The target was a bacterial winged helix-turn-helix transcriptional regulator, possibly one domain of the full protein.

Target sequence: MPFDVLAEPVRRQILDLLRERPRMVGELTETLGLSQPGTSKHLRVLRDAGLVRVRRDAQRRWYELNPEPLRHIDEWLTPYRWMWDSRLDALERHLDTMPDEPEHSGDDQRDPHE

The starting design was a 63-residue minibinder of two helices: SNFLKRALYKQIPRIRQLMREMDRSRDPVERVHLLIEIMEGFEVLDELVEMLKEEQAAEEAAQ

Computed backbone of the complex, before any changes:
């Protein structure tokens, strides 16, 4: 299943736009601020993954969302959904057993960026 | 430290809220957005846990 396809934010933005209505590549390109070859490449990746369909109208190509692979992602994840709860529960139990350190102002205000 | 523990206590309910939102959604696109936010949330969670472990190891080495 193409999680790599959906990890790209631009491709998710394309899906959002197509959820509303079908669109041509020119409109997508303008909205996303990309080049047309770049937009077309993303659309090809999405189409090959089955996430978009193309309908041709003479010289025009209309792209539309195909939601079925997204529903299949849900089905694939359902058996593993318990793992998310299990991870959070285990961490919460661990944190609850840790003693609180006395509060010392100033030292604990660091920003935890990666 | 207390900062990392507080950050973890805030991150856990944020992830649970995203999970509840995903469970309630029937829109496949919305569900994929929420799935990705949940996965990113777990990445942040893992980073915070690693920072806490490093802090504890440094405290033990300083004794």
């Amino acid at each position: 299943m193409p999680f790599d396809v959906l990890a790209e934010p631009v491709r998710r933005q394309i899906l959002d736009l197509l959820r509303e209505r079908p669109r041509m590549v020119g409109e997508l390109t303008e909205t996303l601020g990309l080049s047309q070859p770049g937009t077309s490449k993303h659309l090809r990746v999405l189409r090959d993954a089955g996430l978009v369909r193309v309908r041709r109208d003479a010289q025009r190509r209309w792209y539309e969302l195909n939601p079925e692979p997204l529903r299949h992602i849900d089905e694939w994840l359902t058996p593993y959904r318990w793992m998310w709860d299990s991870r959070l529960d285990a961490l919460e139990r661990h944190l609850d057993t840790m003693p609180d350190e006395p509060e010392h102002s100033g030292d604990d205000q660091r920003d935890p960026h990666e | 430290s207390n900062f990392l523990k507080r950050a973890l206590y805030k991150q856990i309910p944020r992830i649970r809220q995203l999970m509840r939102e995903m469970d309630r959604s029937r829109d496949p696109v919305e569900r994929v957005h929420l799935l990705i936010e949940i996965m990113e949330g777990f990445e942040v969670l893992d980073e915070l846990v690693e920072m806490l472990k490093e802090e504890q190891a440094a405290e033990e080495a300083a004794q």

The site combined two regions of the target. Helix 1 of the binder lay along a stretch from R81 to D100, where W84, L88, L91 and L95 sat among charged side chains. Helix 2 shared that stretch and also reached a patch around target L6, R12, L15, R19, L70 and D74. All structures and binding effects here were computed, reflecting a model's assessment of the interface rather than any measurement.

## Position 48

L48->F left predicted binding essentially unchanged, and the starting design remained the current lead. Neither side chain touched the target consistently from this spot on helix 2, so the aromatic ring added nothing evident.

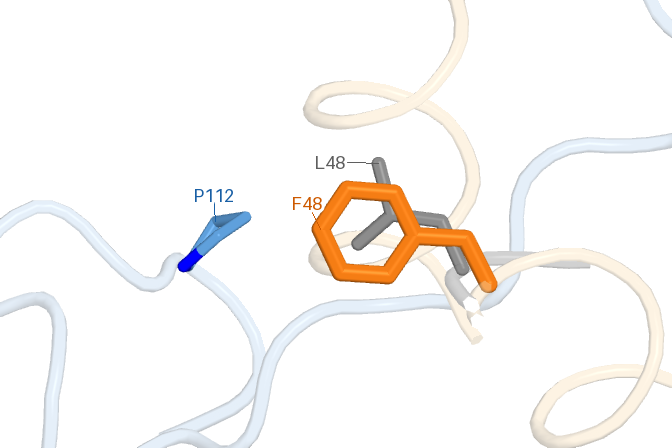
L48->F near target P112, with the old side chain gray, the new one orange and target residues blue. Here and below, any dashes link polar atoms that lie close in one sampled model; some don't hold up in repeat predictions, and the text doesn't count them.

## Positions 5, 12 and 27

K5->L/I12->Y/D27->R was predicted to diminish binding and was set aside. Leucine at 5 packed against target M98 but gave up the lysine's backbone hydrogen bonds and its salt bridge to target D100. Y12 traded target L88 for L95. In the binder's loop, R27 put a positive charge beside target R19, where aspartate had formed a salt bridge. Either electrostatic loss could have contributed.

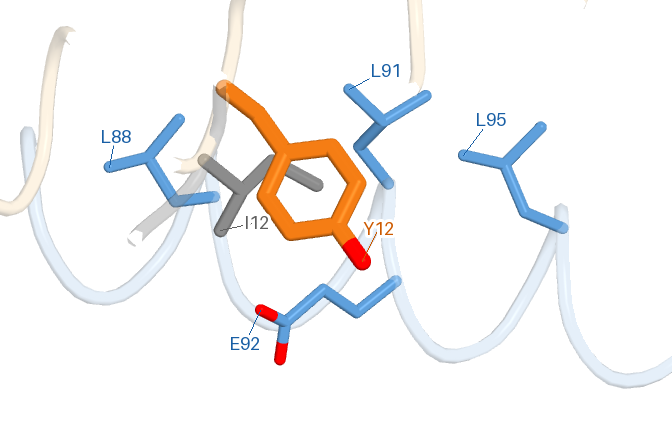
I12->Y with target L88, L91, E92 and L95.

## Positions 5, 8 and 16

With K5->L/L8->I/R16->F, the modelled interface deteriorated sharply, and the variant was dropped. No reliable pose emerged, so the new contacts were unknown. Binder K5 and L8 had both rested on target L95, while K5 paired with target D100 and R16 with D89 and E92. Removing both positive charges from this acidic surface was a plausible cause.

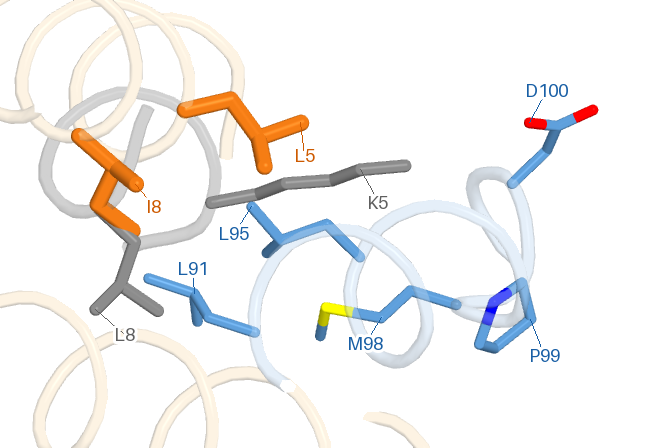
K5->L and L8->I with target L91, L95, M98 and D100.

## Positions 5, 29 and 36

Predicted binding was weaker for K5->L/V29->K/I36->W, which was not kept. Binder V29 had nestled against target L15, D16, R19 and L65, whereas lysine only grazed R19, a like charge. The bulky W36 left target L6 and lay against R12, L15 and D16. Position 5 again lost its polar contacts, so the blame could not be assigned to one replacement.

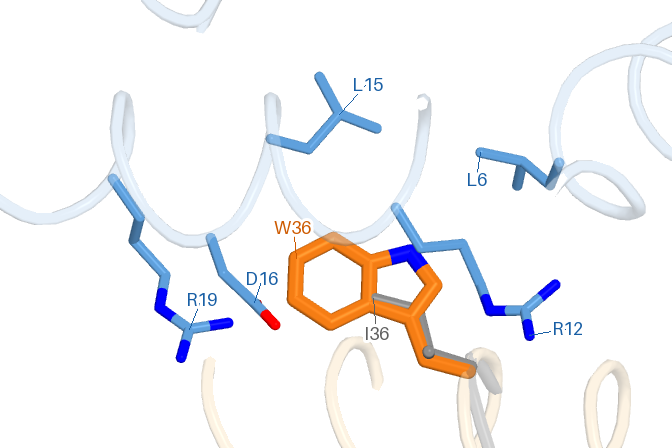
I36->W with target L6, R12, L15 and D16, the old binder laid onto the new pose.

## Positions 1, 3 and 6

S1->P/F3->M/R6->Q made no appreciable difference to predicted binding, and the current lead stood. Binder positions 1 and 3 had little or no contact before or after. Glutamine at 6 gave up a salt bridge to target E103, suggesting that this peripheral pair mattered little.

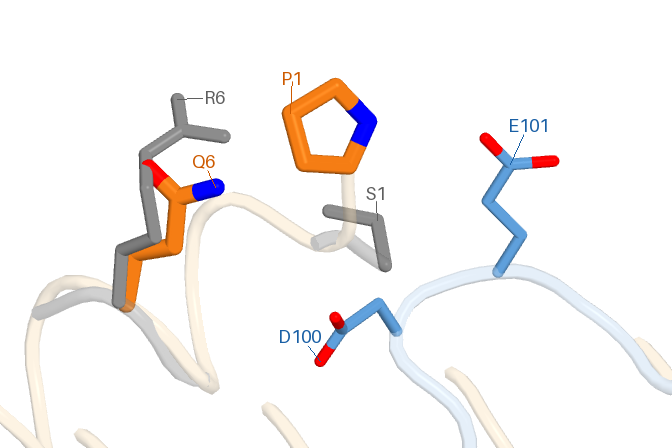
S1->P and R6->Q near target D100 and E101, the old binder laid onto the new pose.

## Position 52

The modelled interface held level with L52->V, which was not adopted. Valine still reached target M98, so a shorter hydrophobic side chain apparently sufficed this far along helix 2.

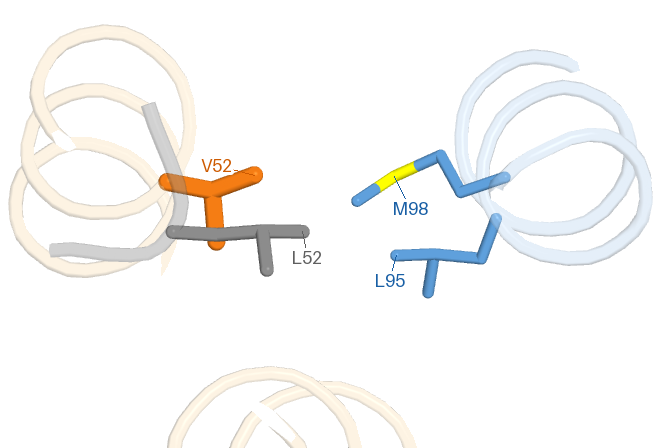
L52->V with target L95 and M98.

## Position 22

M22->R was predicted to boost binding, and this variant became the current lead. Methionine, late in helix 1, had packed against target W84. Arginine instead formed a salt bridge with target D74, already the partner of binder R31. Its long, positively charged side chain probably helped by tying helix 1 to that acid as well.

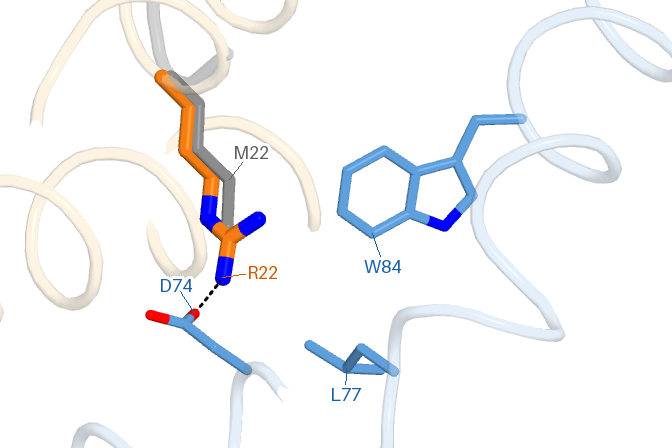
M22->R with target D74, L77 and W84.

## Position 5

K5->R left predicted binding about the same and was not taken up. Arginine kept the salt bridge to target D100, shifted its packing from L95 to M98, and hydrogen-bonded to the backbone of L95, M98 and P99. The extra bonds brought no clear gain, suggesting that either basic residue served.

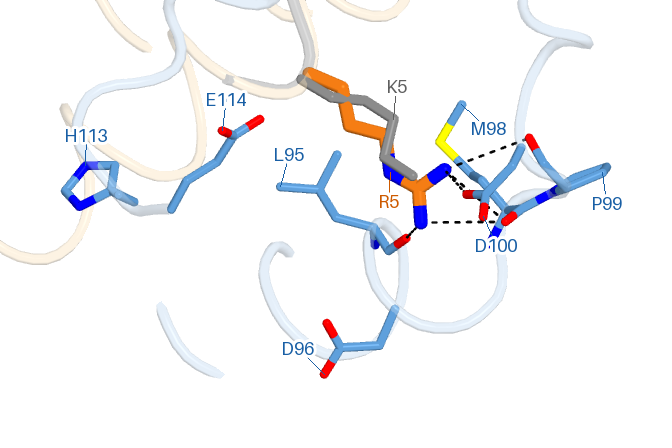
K5->R with target L95, M98, P99 and D100.

## Positions 31, 45 and 49

R31->W/L45->M/V49->I gave much weaker predicted binding and was discarded. Tryptophan spread over target I73, D74 and L77 but could not replace the arginine's salt bridge to D74. Binder M45 and I49 both stayed on target L91, while I12 and M19 lost touch with target L88. The missing charge pair and disturbed helix 1 packing may both have counted.

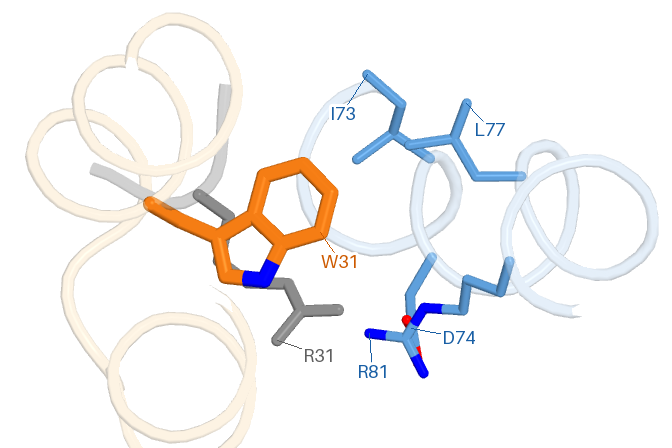
R31->W with target I73, D74, L77 and R81.

## Positions 9, 23 and 30

The modelled interface deteriorated with Y9->Q/D23->N/E30->M, leaving the current lead in place. Binder Y9 had packed on target L95 and hydrogen-bonded to D96, but glutamine merely brushed L95. Neutral N23 lost the salt bridge to target R81, and binder M19 slipped off target R81 and L88. Position 30 had hardly been engaged, making the other replacements likelier causes.

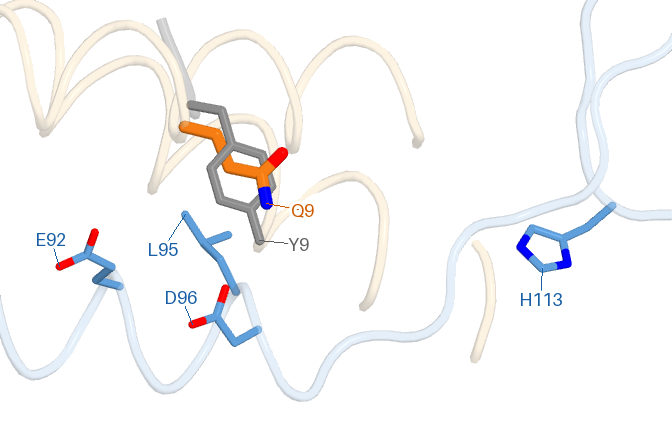
Y9->Q with target E92, L95 and D96.

## Positions 2, 19 and 28

N2->D/M19->P/P28->V had little net effect on predicted binding and was not carried forward. Binder position 2 had been marginal already. P19 retained target R81 and W84 but lost D85 and L88, and V28 retained target L70 and R71 but lost P67. The contacts did not explain why thinner packing and a helix-straining proline were tolerated.

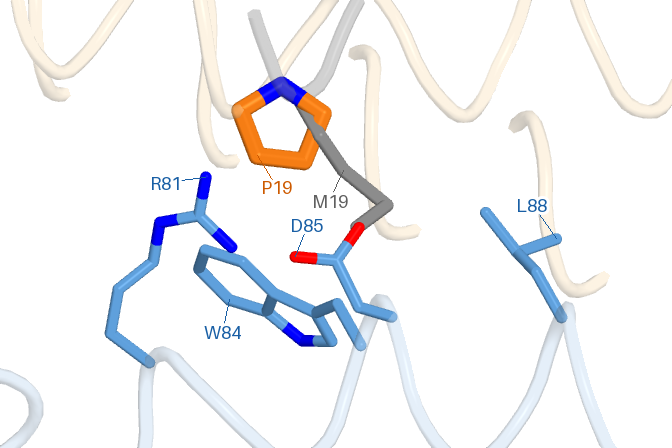
M19->P with target R81, W84, D85 and L88.

## Positions 2, 5 and 33

Predicted binding was stronger with N2->E/K5->R/H33->L, which became the current lead, retaining R22. Leucine at 33 surrendered the histidine's hydrogen bond to target D16 but added hydrophobic L15 to its packing on R12 and D16. Binder R5 kept the bridge to target D100 and bonded to the L95 backbone, while E2 scarcely reached target E101. Since K5->R alone had been neutral, L33 was a plausible source of the gain, though it was never tested separately.

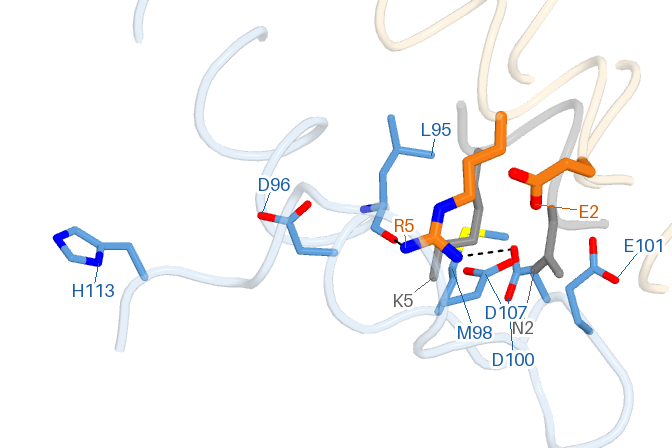
K5->R and N2->E with target L95, M98, D100 and E101.

## Positions 23, 39 and 52

D23->L/M39->S/L52->I was predicted to diminish binding greatly and was set aside. Leucine at 23 could not pair with target R81, and binder M19 lost that residue too, as it had in the variant carrying N23. The small, polar S39 abandoned the methionine's packing on target F3, and I52 only skimmed target M98. Valine had been tolerated at 52, which pointed tentatively to the other replacements.

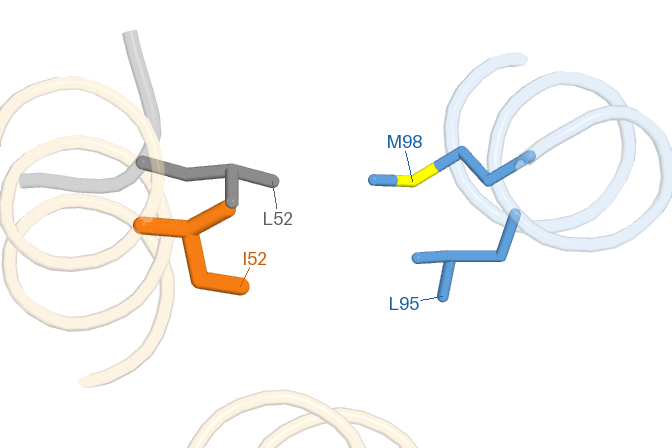
L52->I with target L95 and M98.

## Position 2

With E2->D, predicted binding hardly moved, and the glutamate stayed. Aspartate sat near the like-charged target D100, while binder R5 gained a hydrogen bond to the target's M98 backbone. These effects either offset each other or mattered little at the interface's edge.

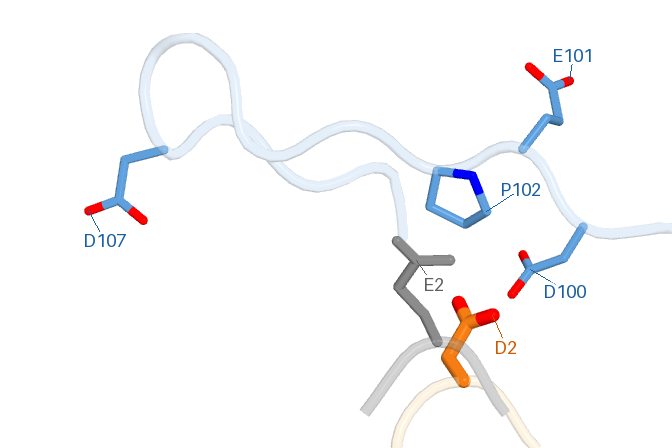
E2->D near target D100 and E101.

## Position 30

E30->R left the modelled interface about as good as before and was not adopted. In the current lead, binder E30 formed a salt bridge with target R19. Arginine kept the packing but turned attraction into a like-charge encounter. Binder D27 still paired with target R19, which may have made the second acid dispensable.

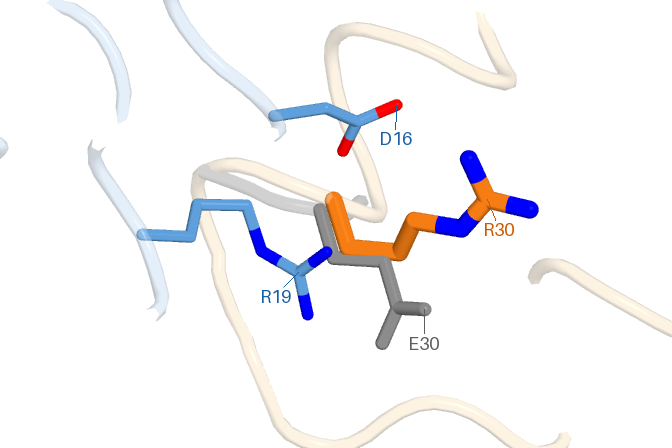
E30->R with target D16 and R19.

## Position 16

R16->P weakened predicted binding markedly, so the current lead was retained. Binder R16 had bridged target D85, D89 and E92 while packing on L88, and proline kept only the packing. Binder Y9 also lost its packing on target L95 and its hydrogen bond to D96. Proline may have distorted helix 1, but the earlier variant with F16 also fared badly, consistent with a need for positive charge here.

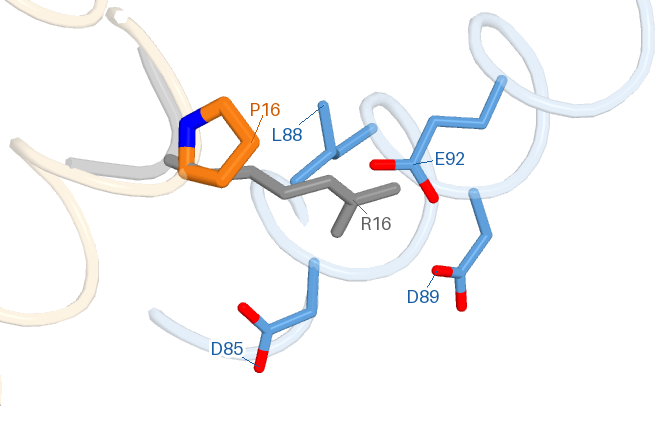
R16->P with target D85, L88, D89 and E92.

## What this target wants

The best design overall carried N2->E/K5->R/M22->R/H33->L. Its interface was modelled with confidence, and its predicted binding was much stronger than that of the starting design.

Final sequence: SEFLRRALYKQIPRIRQLMRERDRSRDPVERVLLLIEIMEGFEVLDELVEMLKEEQAAEEAAQ

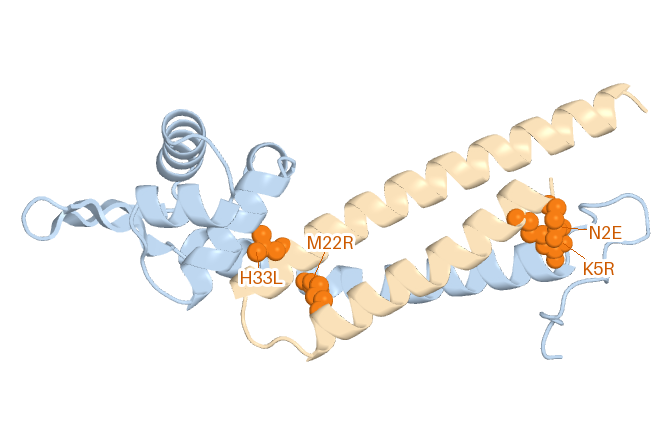
The final complex, with the target pale blue, the binder pale orange and side chains that differ from the start as orange spheres.

The predictions favored a hydrophobic core flanked by matched charges. Binder L8, I12, I15, I38, F42, L45 and V49 covered target W84, L88, L91 and L95, with Y9 packing on L95 and bonding to D96. Binder V29, V32, L33, L35, I36 and M39 supplied nonpolar side chains to the patch around target F3, L6, L15 and L70. Many of these positions were never varied, so their support came from the modelled structure alone.

Among charges, the clearest predicted preferences were for arginine at binder position 16, facing target D85, D89 and E92, and at 22, facing D74. Variants with several replacements also suggested keeping binder R31 for target D74, lysine or arginine at 5 for D100, and aspartates at 23 and 27 for R81 and R19.

Binder positions 1 to 3, 6, 30 and 48 appeared permissive. The predictions argued against proline at 16 and against trading the central salt bridges for hydrophobic bulk, and less firmly against lysine at 29, tryptophan at 36, or smaller polar side chains at 9 and 39.